The target was a DUF1934 domain-containing protein from Planococcaceae. Its binding site spanned β-strands and adjoining loops, with aromatic and methionine side chains among polar and charged ones. The starting binder was a helical miniprotein of 63 residues. All structures and binding outcomes described here were computed, not measured.

Target sequence: MTEQAGIPIQLKIVSTFKHPGTKMTQEYHRATGTMHYRDEKRYLRFEEVTEEVTQTLVKFEGSGGFIRRRGVADMRLEFELGKQTKGHYKMHGHTMPLEVYTNRIIHSVGHDRIEYALFQDKQKMGDYTIDYYYTEGN

Starting binder: MSDLSNEQLYRIVFSASMRPKGHEVLKKDLEDNGVSKEEVKRIMDKHPGDLSELVLFVREALK

This is the structural model for those sequences.
Amino acid sequence: MTEQAGIPIQLKIVSTFKHPGTKMTQEYHRATGTMHYRDEKRYLRFEEVTEEVTQTLVKFEGSGGFIRRRGVADMRLEFELGKQTKGHYKMHGHTMPLEVYTNRIIHSVGHDRIEYALFQDKQKMGDYTIDYYYTEGN
Amino acid sequence: MSDLSNEQLYRIVFSASMRPKGHEVLKKDLEDNGVSKEEVKRIMDKHPGDLSELVLFVREALK
């Protein structure tokens, strides 16, 4: 069985960060990549080339999924709507376990959003939103 | 806001270290939360490399 090549996409990725007692901060950047469908799973695969290259895979499945990033630092966050799930952040041989609580997931044409909180050692690190805006084609 | 607590700083630095544009994110996040440009420069100049070293430095200061 041969896996089908992905659909080319142009991405705008908008990230929003709010830490306890601080103001909200937002950043964005653009990427190109591919989108894949398999059964009831959908994946976005792309490179983020800014200061250094980061390889990202995003999976959407039902009311959950994951984000996995590999580059200067490695990261994996598991999502399940309304539940606490696991994640980790690895840098220079240090692994920092994280807990993820997913507040909202939105899927619409050309747009996916994940709203979540991260915890480390039961302390809230912040509230985060990531938006993937994409168009299909070259 | 003239001063961030060490805990607030840790959260900001940790969050920035997770991003491909980590240094830009750190600068913006600090400035958006009232840290002067001079103080941001001082932090960035003291830790010019990979943000993971800054994360560990601030985490140690919390002990």

Each candidate was made from, and compared with, the best design so far, termed the reference.

## Candidate 1: Y10K/L56N

Binder Y10, in helix 1, hydrogen-bonded to target Q120 and lay against Q120 and M125; L56, in helix 4, touched target H94. With lysine and asparagine in their places, the candidate came out far behind in the prediction. No reliable binding pose emerged. Lost nonpolar contact was a plausible cause, but neither substitution was isolated.

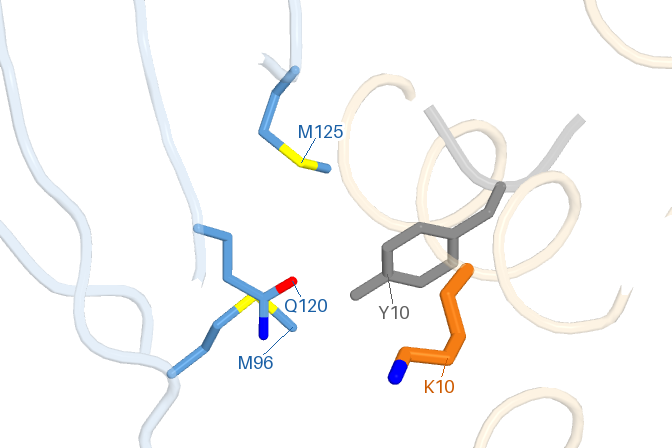
Y10K is shown with the old side chain gray, the new one orange, and target M96, Q120 and M125 blue. Each close-up shows one of several predicted models, with close polar atoms joined by dashes; some don't hold up in repeat predictions, and the text doesn't count them.

## Candidate 2: D29W

Tryptophan replaced D29, a helix 2 residue that hydrogen-bonded to target H19 and T25. The prediction put this candidate far behind, and its placement was uncertain. The indole probably could neither fit the space nor replace aspartate as a hydrogen-bond acceptor.

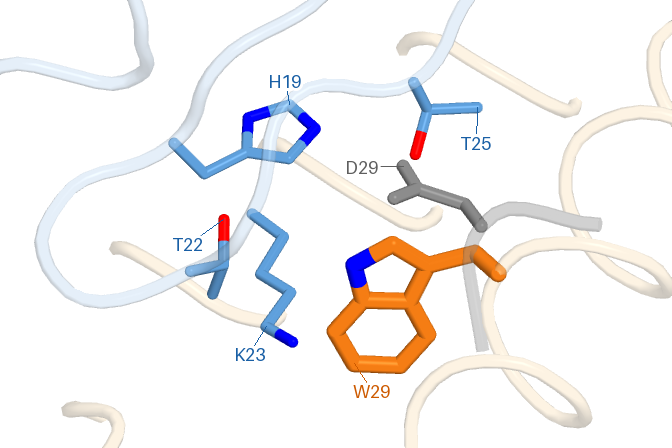
D29W is overlaid on the earlier pose beside target H19, T22, K23 and T25.

## Candidate 3: Y10R/D50E

Arginine replaced the tyrosine facing target Q120 and M125, while glutamate lengthened loop residue D50, a hydrogen-bond partner of target H92. The pair fell far behind in the prediction, with no dependable model of the complex. Arginine may have been a poor substitute for the ring, although D50E could also have contributed.

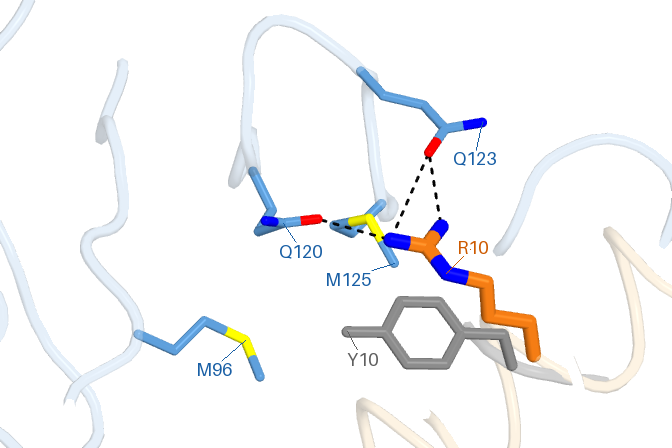
Y10R appears with target M96, Q120, Q123 and M125.

## Candidate 4: E24R

This substitution reversed the charge of E24, in helix 2, which only grazed target E51. It came out ahead in the prediction and became the reference. R24 formed a salt bridge with target E27 and a hydrogen bond to the backbone of target Y28, and binder S15 gained a bond to target Y128. Pairing a cation with this acidic area apparently outweighed the hydrogen bonds lost by binder P20, K21 and H23.

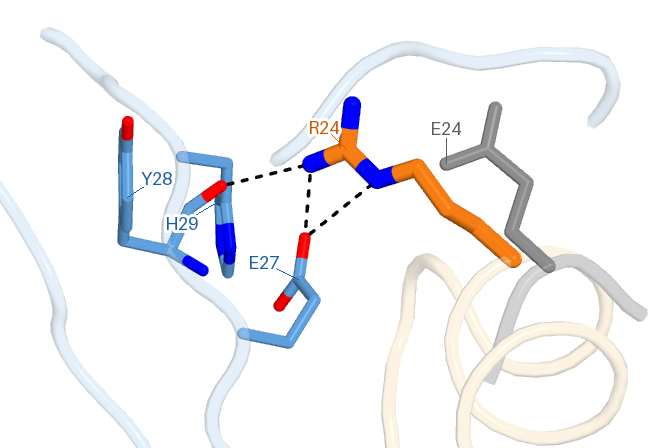
E24R is shown beside target E27, Y28 and H29.

## Candidate 5: R24Y/K28E

Two positive residues in helix 2 were replaced: R24, paired with target E27, and K28, resting on target T25 and Q26. The candidate came out behind in the prediction. Neither new side chain held a steady contact. Loss of positive charge near target E27 was a likely reason, even though binder R19 took up a salt bridge with it.

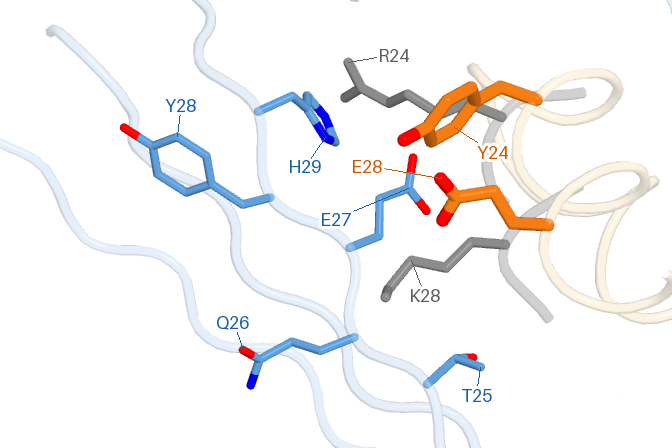
R24Y/K28E is shown along target residues T25 to H29.

## Candidate 6: Y10G

Glycine removed the side chain that met target Q120 and M125. This single substitution left the design far behind in the prediction, without a credible pose. Tyrosine's packing and hydrogen bond probably mattered, though glycine may also have destabilized helix 1.

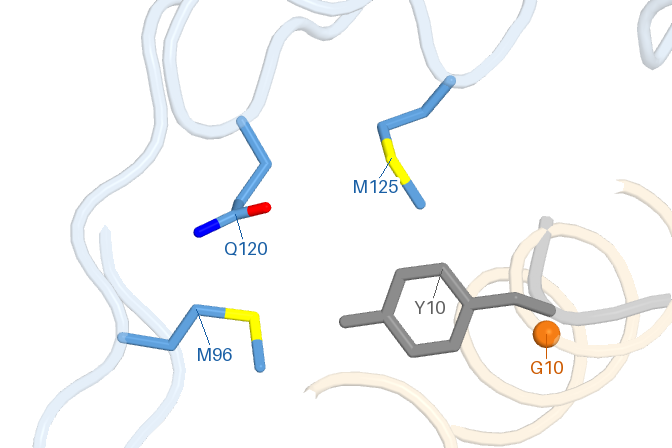
Y10G appears with target M96, Q120 and M125.

## Candidate 7: Y10M/D29E

Methionine replaced Y10 beside target Q120 and M125, and glutamate replaced D29 beside target H19 and T25. In the prediction, the result was far behind and could not be placed reliably. Keeping nonpolar character and negative charge was insufficient, suggesting that shape mattered at one or both positions.

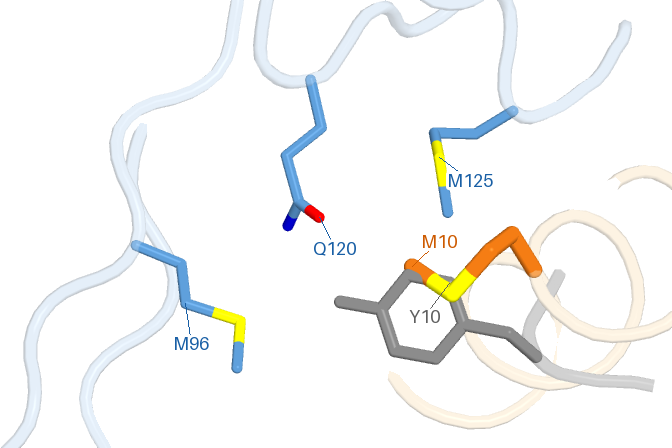
Y10M is overlaid on the earlier pose near target M96, Q120 and M125.

## Candidate 8: R11W/E53M

R11, in helix 1, contacted target H19, P20 and M125 and hydrogen-bonded to the target's K124 backbone; E53, in helix 4, touched target H92. The candidate came out about level in the prediction and was not retained. W11 lay against target H19, Q123 and M125, and M53 still touched target H92. Ring packing may have offset the lost hydrogen bond.

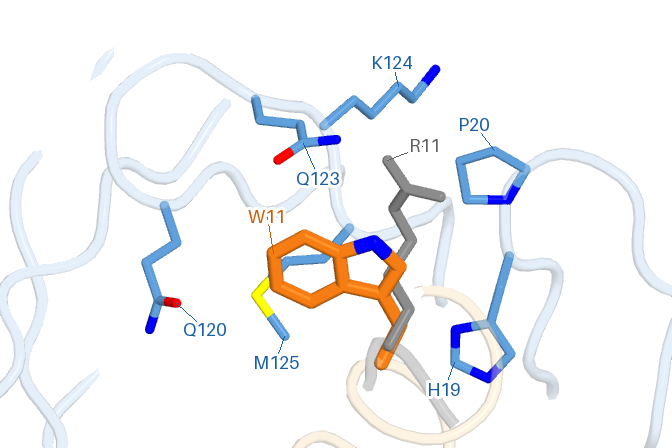
R11W is shown among target H19, P20, Q123, K124 and M125.

## Candidate 9: D29R/N33W

Larger residues replaced D29, bonded to target H19 and T25, and N33, a helix 2 neighbor that touched target T22 and bonded to the target's K23 backbone. This candidate finished far behind in the prediction. Its pose was unresolved, so crowding and lost hydrogen bonds remained only possible explanations.

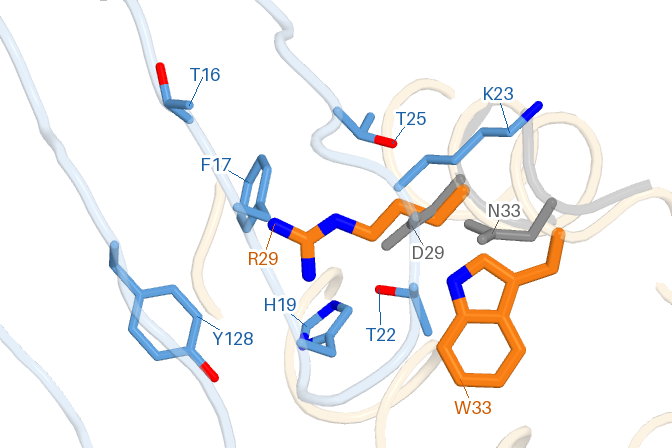
D29R/N33W is overlaid on the earlier pose near target F17, H19, T22, K23 and T25.

## Candidate 10: D32L

Leucine replaced D32, which hydrogen-bonded from helix 2 to target T25. The prediction was essentially unchanged, and the reference stood. L32 rested against target T25, while binder S15 shifted from target Y128 to H19. Position 32 seemed to tolerate either polar or nonpolar contact.

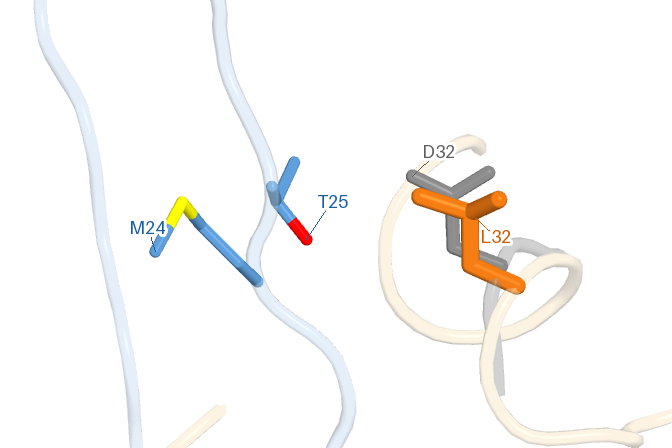
D32L appears beside target M24 and T25.

## Candidate 11: D29W/R59Q

Tryptophan again replaced the aspartate bonded to target H19 and T25, and glutamine replaced R59, which touched target M96 from helix 4. The combination came out far behind in the prediction, lacking a trustworthy pose. D29W alone had done likewise, so the effect of R59Q could not be judged.

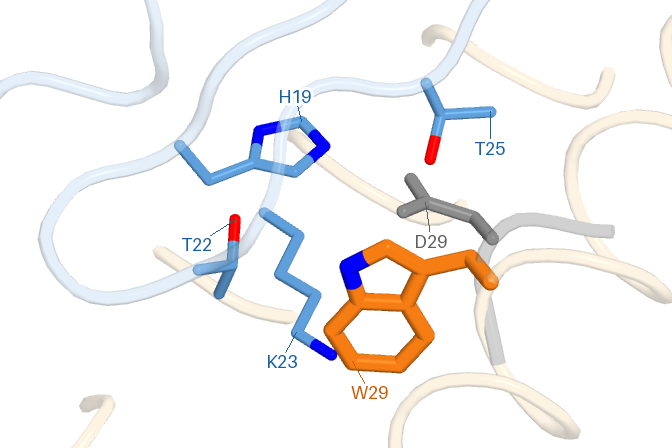
D29W is superimposed on the earlier pose with target H19, T22, K23 and T25.

## Candidate 12: K21N/V25I

Binder loop residue K21 leaned on target H29, and V25, in helix 2, on target F17 and E27. With asparagine and isoleucine there, the candidate moved ahead in the prediction, and both were carried forward. N21 added a hydrogen bond to target H29, while I25 kept valine's partners. The new bond, fuller packing by the larger isoleucine, or both could have explained the gain.

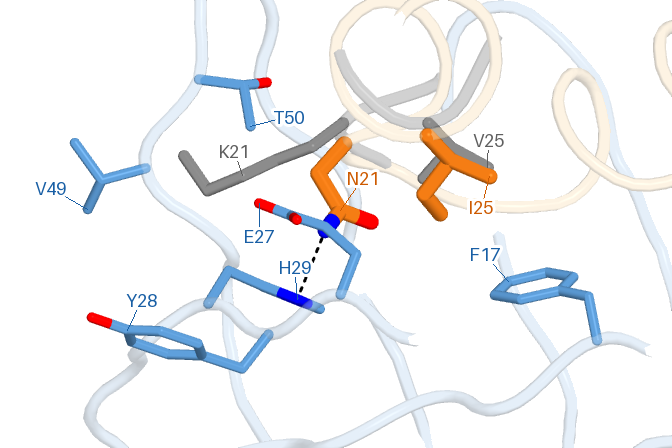
K21N/V25I is shown with target F17, E27, H29 and T50.

## Candidate 13: E7Q/Y10L

In helix 1, glutamine replaced E7, which scarcely reached target Q123, and leucine replaced Y10, the partner of target Q120 and M125. The prediction placed the pair far behind. Neither new residue maintained contact with the target. Given the marginal role of E7, losing tyrosine was the likelier cause.

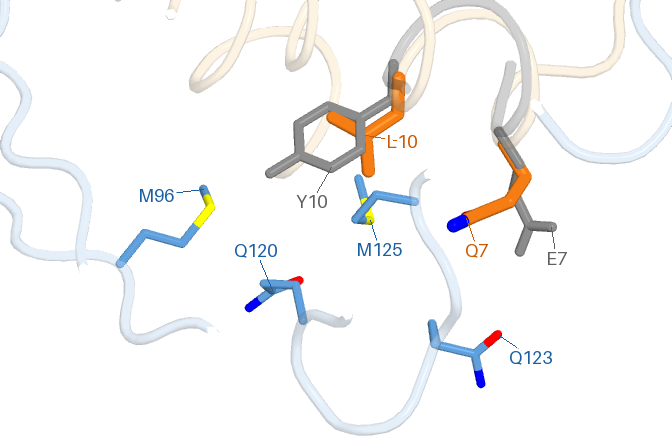
E7Q/Y10L appears with target M96, Q120, Q123 and M125.

## Candidate 14: P20N

Binder P20, in the loop after helix 1, nestled against target E48, T54 and R69. Asparagine there came out behind in the prediction. N20 touched target E48 and hydrogen-bonded to T54 but did not contact R69. The added bond apparently did not make up for proline's packing or its restraint of the loop.

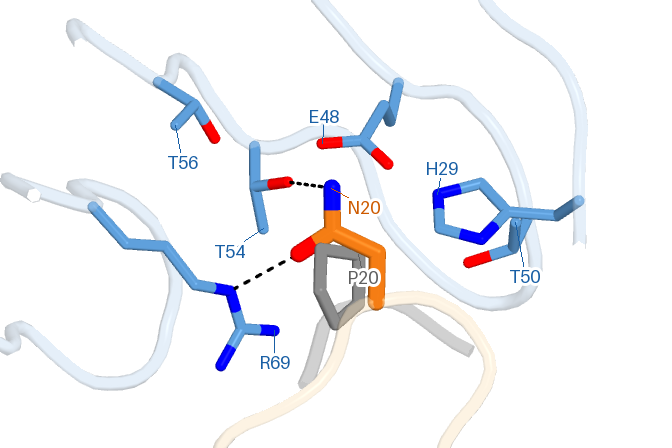
P20N is shown near target E48, T50, T54 and R69.

## Candidate 15: S15F/R19Q

Binder S15, in helix 1, hydrogen-bonded to target Y128. Loop residue R19 touched target F17 and bonded to target Y116, but sat near the like charge of target R69. This candidate came out ahead in the prediction and became the reference. F15 packed among target F17, H19 and Y128, and Q19 hydrogen-bonded to target R69. Aromatic packing and relief of charge repulsion were both plausible benefits, but they were not tested separately.

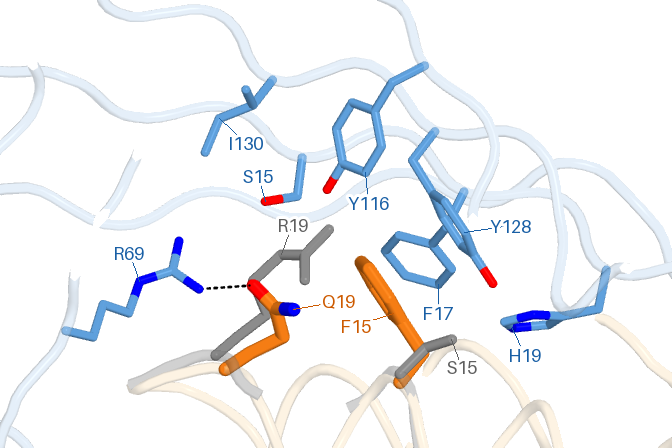
S15F/R19Q is shown with target F17, H19, R69, Y116 and Y128.

## Candidate 16: R11M/N33Y

R11 contacted target H19, P20 and M125 and bonded to target Q123 and the K124 backbone. Binder N33 touched target T22 and bonded to the K23 backbone. Substituting both sent the design far behind in the prediction. M11 lay against target P20, Q123 and M125, and Y33 against target G21 and T22, but neither made hydrogen bonds. Binder Q8 also lost its bond to the target's G21 backbone. These polar losses together may have explained the decline.

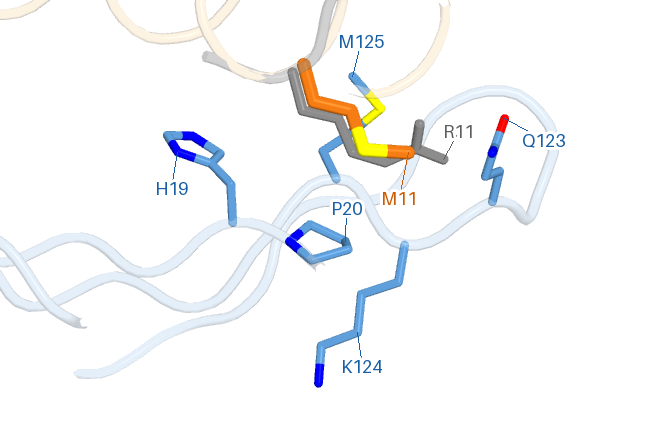
R11M appears with target H19, P20, Q123, K124 and M125.

## Final design and target preferences

Candidate 15 was the best overall and came out far ahead of the start in the prediction. It carried S15F/R19Q/K21N/E24R/V25I, and its interface was modelled with confidence.

Final binder: MSDLSNEQLYRIVFFASMQPNGHRILKKDLEDNGVSKEEVKRIMDKHPGDLSELVLFVREALK

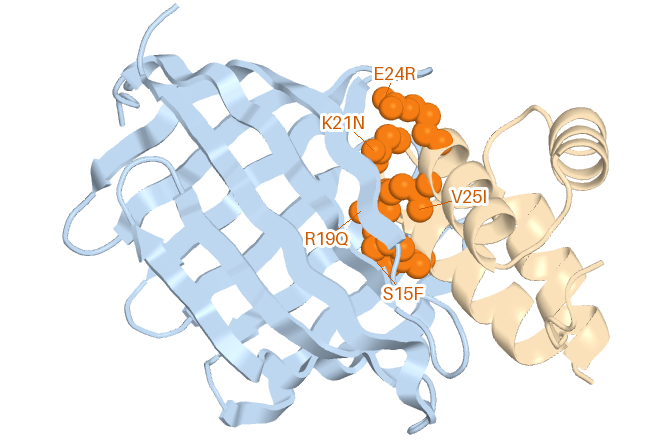
The final complex is shown with the target pale blue, the binder pale orange, and side chains changed from the start as orange spheres.

The predictions favored an aromatic face on binder helix 1: Y10 against target Q120 and M125, F14 (never varied) against target Y89, M96, L98 and M125, and F15 against target F17, H19 and Y128. In the following loop, they favored neutral Q19 near target R69, proline at 20, and N21 bonding to target H29. On helix 2, they favored positive R24 beside target E27, nonpolar I25 on target F17, and compact D29 bonding to target H19. Support for F15 and Q19, and for N21 and I25, came only in pairs.

The clearest changes to avoid were replacements of binder Y10 or D29, since every candidate containing one fell far behind in the prediction. Losing proline 20, both positive charges at 24 and 28, or the polar side chains at both 11 and 33 was also disfavored.